The target was a bacterial protein containing a DUF4325 domain. Its site combined a helical face, bearing both acidic and hydrophobic side chains, with a neighbouring strand and loops.

Target sequence: MDTLIMKEIKVNVKDFSITPGSRYRDEGVKAHSGQEFREEYLEPIFLNIENNDSIIIVNLDGTIGYGTSWLEEVFGGLARKFGKDLVQNKIDFISNEEPYLIDDIKEYIKHA

Starting nanobody sequence: QVQLVESGGALVQPGGSLRLSCAASGFTFRILMDRWYRQAPGKEREWVAGITVTGSRESYEDSVKGRFTISRDDARNTVYLQMNSLKPEDTAVYYCAKYVNEPGGLLDIYWGQGTQVTVSS

Modelled complex:
């Protein structure tokens, strides 16, 4: 029996980390790093949606803040692995608390 | 309530084979995909293999291609990892993970407790 995949797959960063800051997995005891978020949350979804019209909605609200290195590792890293065009077409954002983050992330993807 | 239980880990000699099982219970019908991960002593957890909910697409990490096969038995709510031609480098705790769309499209990831695989002479 086939399972219907939702058109929009929502991922709340706050459910992974309230303090997203470090870039790599091995930075501290339980870093909840950008590398970990990218490799365990976003990349698996990308592999699942490449052949359909689903997109990922990344909700950035509800954290205490964001490290620049974290954001670049997640979104720049994703662009380096899957290509800028795919990432731009497959990811959208919710950032009502800090709208400027969306522009920052788009620059990380563009210049990855 | 929701449970993932891995089994089948053992001590085997190089060249041997093992079949890991990941039995699931308490899940609804909104499963997106299943994945196996492993973590060797002193190393980061790494992805090994994945399979979509329909079983139409399998994917593998390069070092295990041709040796490992992921499969699903929907009637038993169980996902398998058949591991052949085992090498000492495959020694790790193996975890299954189930990616689920919760109501409203929210992604959630459920992890098992892990099963130990040891490959040594």
């Amino acid at each position: 029996m086939d399972t219907l995949i939702m058109k929009e797959i929502k991922v709340n960063v706050k459910d992974f980390s309230i303090t997203p800051g470090s870039r790599y997995r091995d930075e501290g005891v339980k870093a909840h790093s950008g590398q970990e978020f990218r490799e365990e949350y976003l990349e698996p979804i990308f592999l699942n949606i490449e052949n359909n019209d689903s997109i990922i909605i990344v909700n950035l609200d509800g954290t205490i803040g964001y490290g620049t290195s974290w954001l670049e590792e997640v979104f720049g890293g994703l662009a380096r692995k899957f290509g800028k065009d795919l990432v731009q077409n497959k990811i959208d954002f919710i950032s009502n608390e800090e709208p400027y983050l969306i522009d920052d992330i788009k620059e990380y993807i563009k210049h990855a | 309530q929701v449970q993932l239980v891995e089994s089948g880990g053992a001590l085997v000699q190089p060249g041997g084979s093992l079949r890991l099982s990941c039995a699931a219970s308490g899940f609804t019908f909104r499963i997106l995909m299943d994945r196996w991960y492993r973590q060797a002593p002193g190393k980061e957890r790494e992805w090994v293999a994945g399979i979509t909910v329909t079983g139409s697409r399998e994917s593998y990490e390069d070092s295990v291609k041709g040796r490992f096969t992921i499969s699903r038995d929907d009637a038993r709510n169980t996902v398998y990892l058949q591991m052949n031609s085992l090498k000492p480098e495959d020694t790790a705790v193996y975890y299954c993970a189930k990616y689920v769309n919760e109501p409203g499209g929210l992604l959630d990831i459920y992890w098992g407790q892990g099963t130990q695989v040891t490959v040594s002479s």

All structures and changes in binding were predicted, not measured. Numbering runs sequentially along each chain, without an antibody scheme. Edited residues always belong to the nanobody, and each variant was compared with the current lead, initially the starting design.

M33→Y with L106→I gave a poorer predicted binder. M33 in CDR1 had rested against target P44, I45 and N48, while L106 in CDR3 only grazed the target. The variant could not be placed reliably, though tyrosine may have been too long or polar for the helical patch.

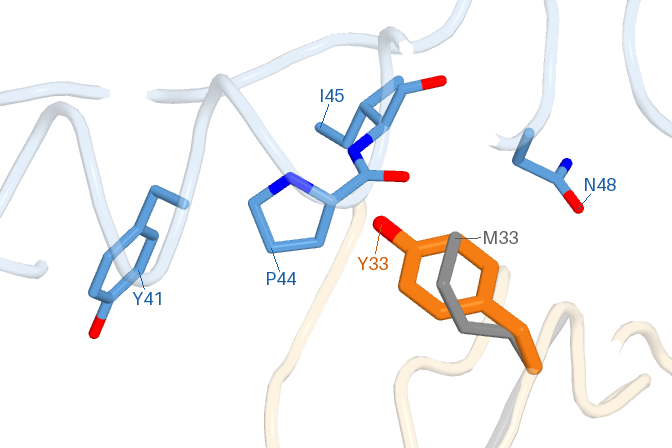
M33→Y superposed on the earlier pose near target Y41, P44, I45 and N48, with the old side chain gray, the new orange and target residues blue. These views use one predicted model apiece and draw its polar contacts as dashes; some don't hold up in repeat predictions, and the text doesn't count them.

T54→V with N101→T scored far above the start and became the current lead. Position 54 in CDR2 lost its contact with target D2, and position 101 in CDR3 moved from target M6 to I9. Threonine's methyl group may have suited that hydrophobic neighbour, but neither edit was tested alone.

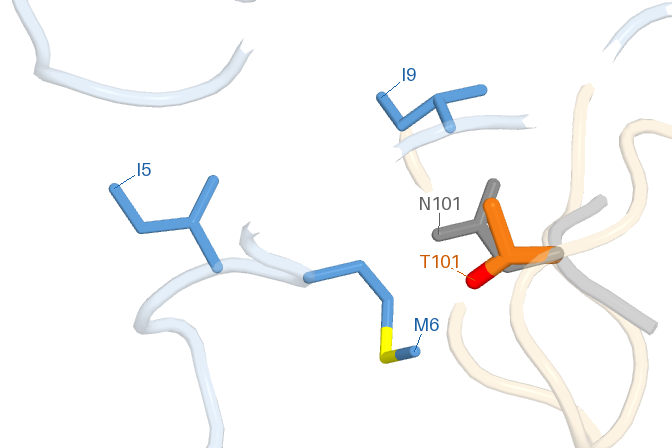
N101→T beside target I5, M6 and I9.

With M33→F, V54→T and T101→L, the modelled interface improved greatly, and all three edits were carried forward. Where M33 had touched only target P44 in the previous lead, F33 covered P44, I45, N48 and I49. The restored T54 hydrogen-bonded to target E50, and L101 reached both target M6 and I9. Nanobody R35 and T52 also gained hydrogen bonds. Fuller hydrophobic packing and a richer polar network plausibly both contributed.

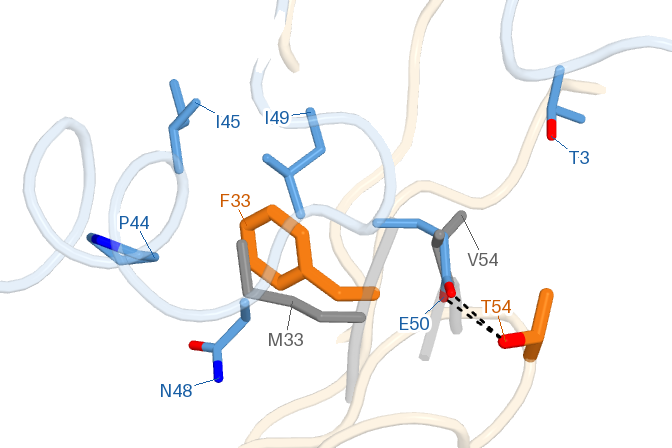
M33→F and V54→T with target T3, P44, I45, N48, I49 and E50.

The variant carrying R30→H, R35→Y and G105→Y was predicted to bind far worse. In CDR1, R30 had touched target T3, and R35 had hydrogen-bonded to target N48 and the E39 backbone. G105 in CDR3 had paired with the target K10 backbone. No dependable pose emerged, but losing arginine's reach and charge beside an acidic helix was a possible cause.

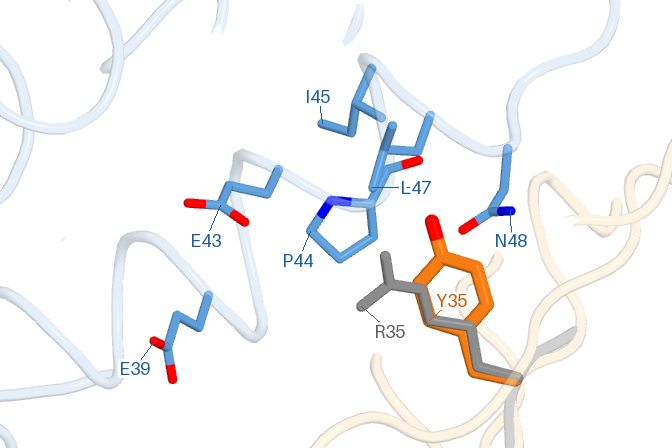
R35→Y on the earlier pose, with target E39, E43, P44, I45, L47 and N48.

T52→S, Y99→N and L107→V together made the modelled interaction much weaker. T52 in CDR2 had bonded to target E50. In CDR3, Y99 had bonded to the target E40 backbone and lain against P44, while L107 met target V11. Each replacement was smaller, suggesting lost packing, although the new geometry was uncertain.

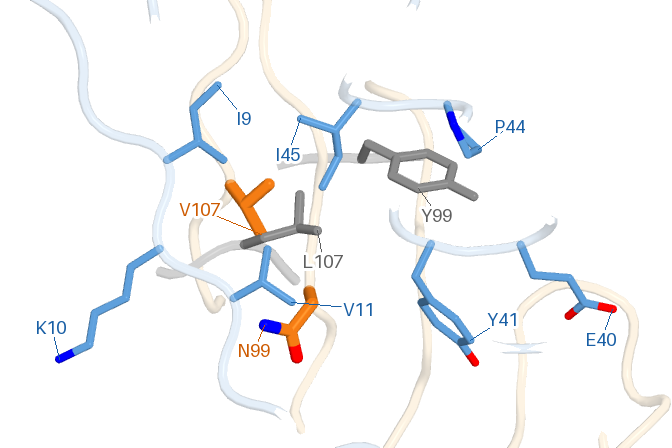
L107→V and Y99→N with target I9, K10, V11, E40, Y41, P44 and I45.

Combining L32→K and T52→I produced a much poorer predicted binder. L32 in CDR1 had only brushed target N48 and I49. The complex was not modelled with confidence, but isoleucine lacks the hydroxyl that T52 had offered to target E50.

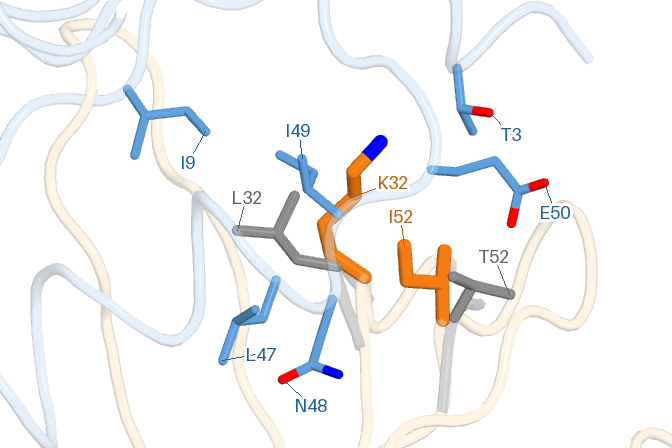
T52→I and L32→K on the earlier pose, with target T3, I9, L47, N48, I49 and E50.

T54→H, S59→T and L101→K scored far below the current lead. T54 and S59 in CDR2 had hydrogen-bonded to target E50 and N48, respectively. With no trustworthy pose, causes could only be inferred: those bonds may have been disturbed, and lysine would bring a charge to the nonpolar target residues M6 and I9.

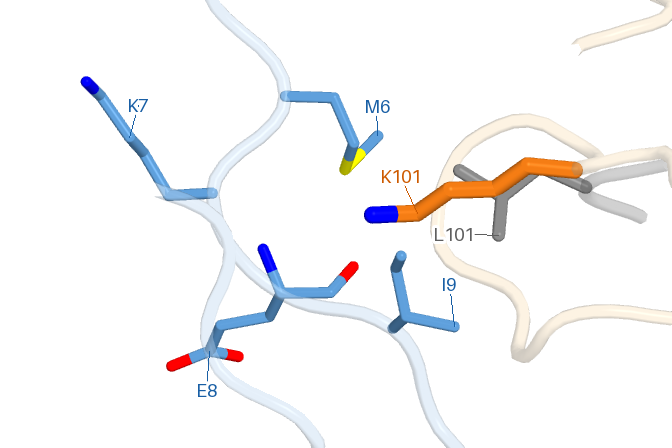
L101→K on the earlier pose, with target M6, K7, E8 and I9.

After S56→M and G105→Y, the modelled interface deteriorated sharply, leaving no convincing binding mode. Methionine removed the CDR2 hydroxyl that had bonded to target E50. Tyrosine may also have crowded the close backbone pairing between G105 and target K10.

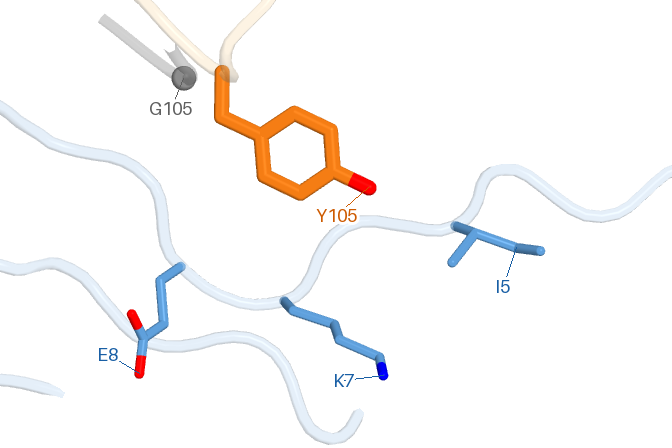
G105→Y with target I5, K7 and E8.

F33→E with T54→V was predicted to bind much worse, and its placement was unclear. Glutamate put a charge where the ring had covered target P44, I45 and I49, and valine lacked the hydroxyl for target E50. Either change could have accounted for the drop.

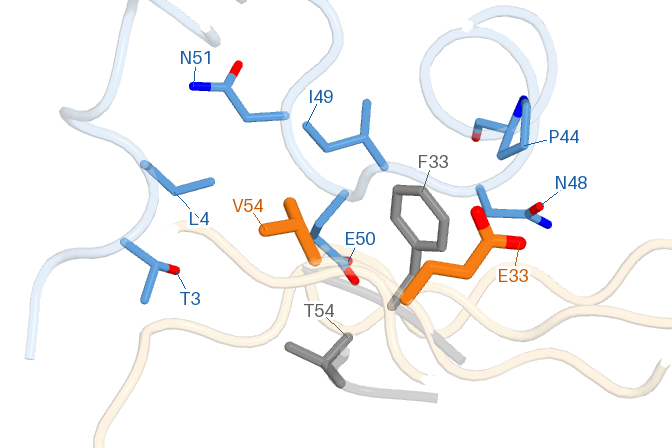
F33→E and T54→V on the earlier pose, with target T3, L4, P44, N48, I49, E50 and N51.

The pair S59→G and Y99→R scored far below the current lead. Glycine removed the hydroxyl that had bonded to target N48, and arginine replaced the tyrosine lying between target E40 and P44. No reliable complex was obtained, but a flexible, charged side chain may have been a poor substitute for that ring, even beside an acidic helix.

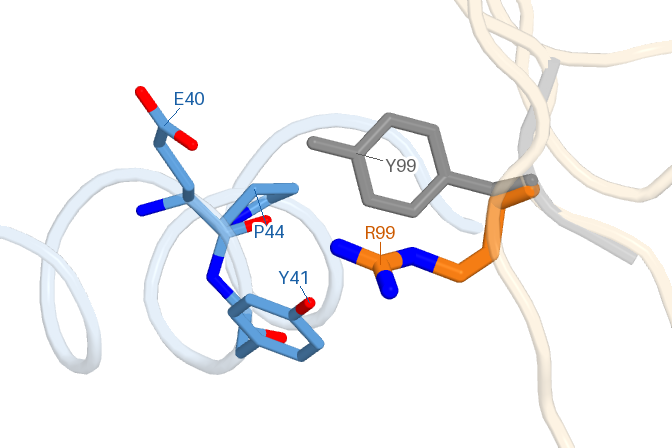
Y99→R on the earlier pose, with target E40, Y41 and P44.

The CDR2 edits G50→T and S59→Y greatly weakened the modelled interaction. G50 had barely reached target N48 and S59 had hydrogen-bonded to it, whereas neither replacement kept a stable contact. Nanobody R35 and T52 lost their bonds to target N48 and E50, and F33 lost target I49. Added bulk may have disturbed this whole region.

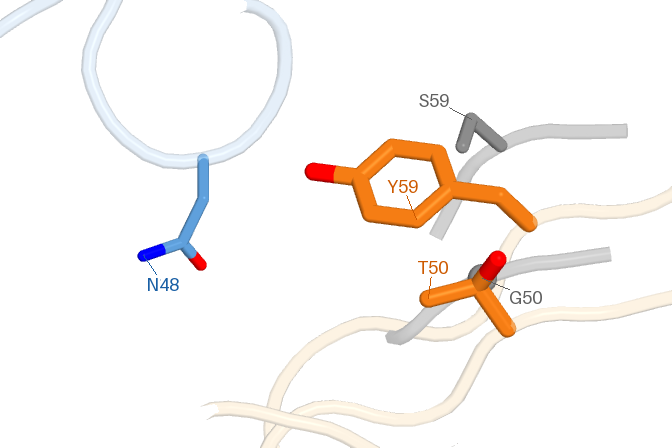
S59→Y and G50→T with target N48.

R30→E, F33→E and L101→I yielded a far poorer predicted binder, in a shifted pose. E30 lost touch with target T3, E33 kept only target P44, and I101 kept only target I9. Nanobody R35 exchanged its earlier contacts for a bond to the target E40 backbone. Thinner hydrophobic packing, with two new negative charges facing an acidic target, probably outweighed the contacts gained elsewhere.

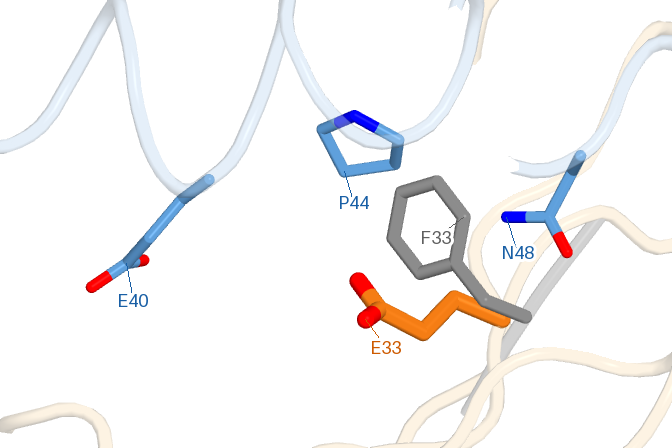
F33→E with target E40, P44 and N48, the earlier nanobody superposed on the new pose.

With L101→Y and G105→A in CDR3, the nanobody was predicted to bind far worse and had no well-defined placement. Tyrosine may have been too large for the spot leucine had filled against target M6 and I9. Alternatively, even alanine's methyl group may have hindered the backbone conformation that let G105 bond to target K10.

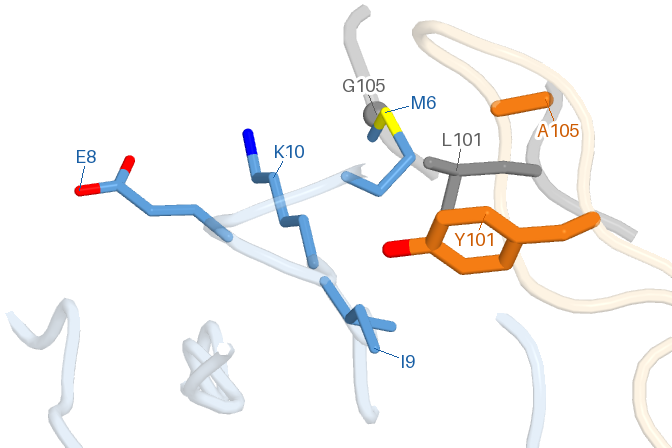
L101→Y and G105→A with target M6, E8, I9 and K10.

F33→Y, L106→V and L107→F caused the modelled interface to deteriorate markedly. The two leucines had lain along the target strand, L106 against K10 and N12 and L107 against V11, so altering their shapes may have upset that pairing. The pose was too uncertain to confirm this. Both variants containing Y33 fared badly, suggesting that the helical patch had little room for an added hydroxyl.

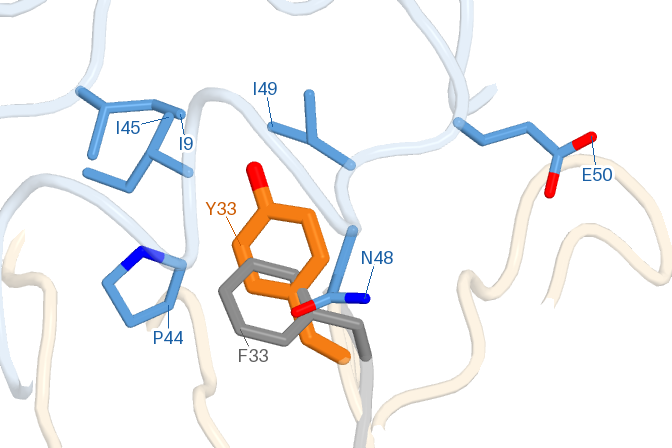
F33→Y on the earlier pose, with target I9, P44, I45, N48, I49 and E50.

A variant with R35→N and G104→D scored far below the current lead and could not be positioned with confidence. Asparagine was probably too short to span target E39 and N48 as R35 had done. G104 in CDR3 had only skimmed target K10, so its contacts explained little, although replacing glycine could have restricted the loop.

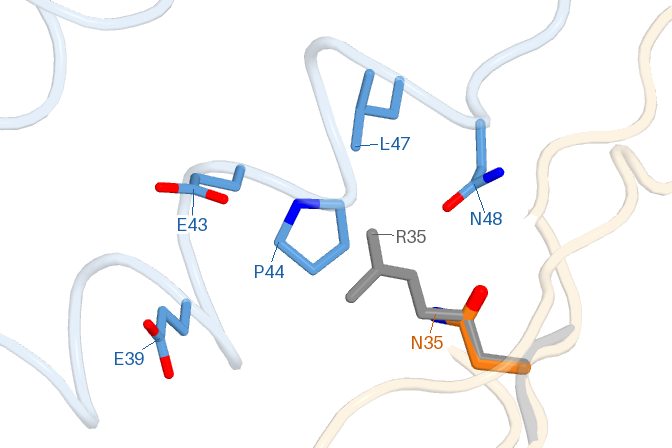
R35→N on the earlier pose, with target E39, E43, P44, L47 and N48.

When F33→E, G104→E and L107→F were combined, the modelled interaction became much weaker, with no dependable geometry. Glutamate again replaced the ring on the target's hydrophobic helical patch, and phenylalanine may have crowded target V11. Any attraction between E104 and target K10 was apparently not enough to compensate.

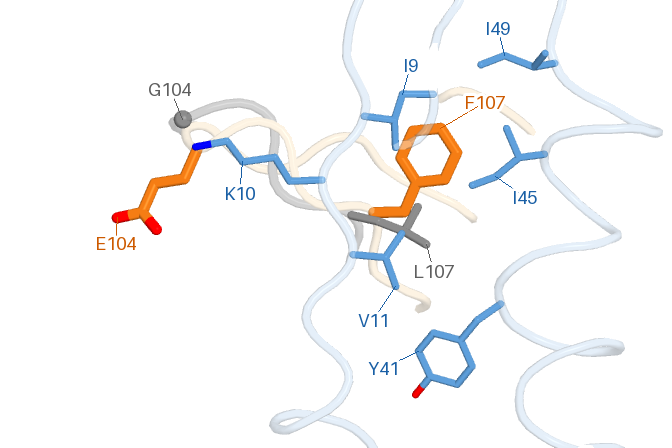
L107→F and G104→E on the earlier pose, with target I9, K10, V11, Y41, I45 and I49.

R35→E, S56→D and Y99→V made a much poorer predicted binder. R35 and S56 had hydrogen-bonded to the target E39 backbone and to target E50, respectively, so acids at these positions would probably be repelled. Valine also lacked the ring and hydroxyl that Y99 had presented to target P44 and E40. The variant's own contacts remained unresolved.

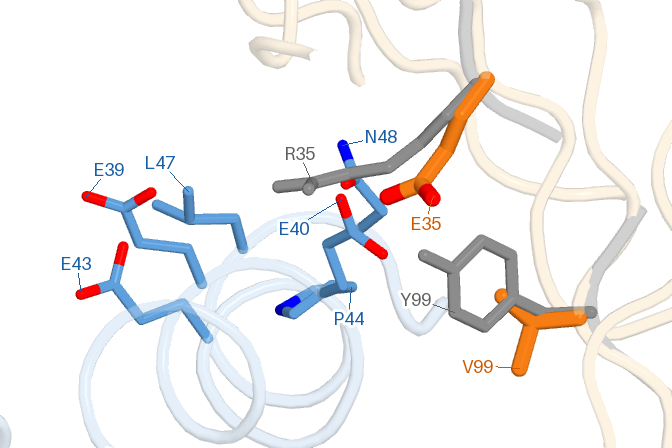
R35→E and Y99→V on the earlier pose, with target E39, E40, E43, P44, L47 and N48.

The best design overall was the variant made by M33→F, V54→T and T101→L, which was predicted to bind far better than the start. Because position 54 had returned to threonine, its net edits were M33→F and N101→L.

Final nanobody sequence: QVQLVESGGALVQPGGSLRLSCAASGFTFRILFDRWYRQAPGKEREWVAGITVTGSRESYEDSVKGRFTISRDDARNTVYLQMNSLKPEDTAVYYCAKYVLEPGGLLDIYWGQGTQVTVSS

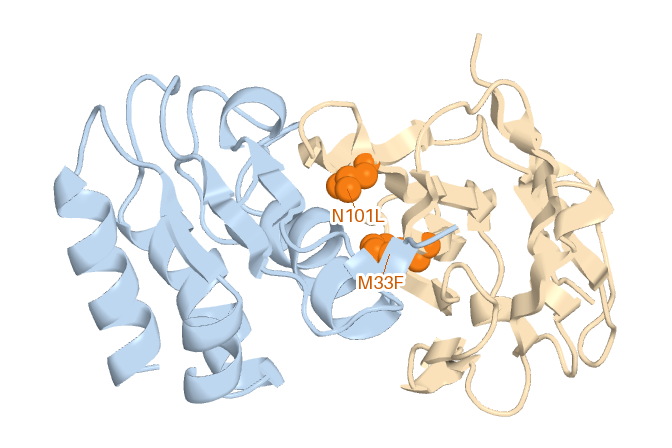
The whole final complex, with the target pale blue, the nanobody pale orange and the side chains that differ from the start as orange spheres.

The predictions favored a binder with two hydrophobic anchors: phenylalanine at position 33 over target P44, I45 and I49, and leucine at 101 against target M6 and I9. Around these, they favored the long, basic R35 reaching target E39 and N48, and the aromatic Y99 beside target E40 and P44. In CDR2, the preferred side chains were small and carried hydroxyls, with T52, T54 and S56 bonding to target E50 and S59 to target N48. In CDR3, G105 and L107 paired with the target K10 backbone, while the leucines at 106 and 107 covered the strand.

Because every variant combined edits, each single-position preference remained an inference. With that caution, the predictions argued against charge at either anchor, acids facing the target's glutamates, loss of the CDR2 hydroxyls, and added bulk at nanobody positions 50, 59 and 105.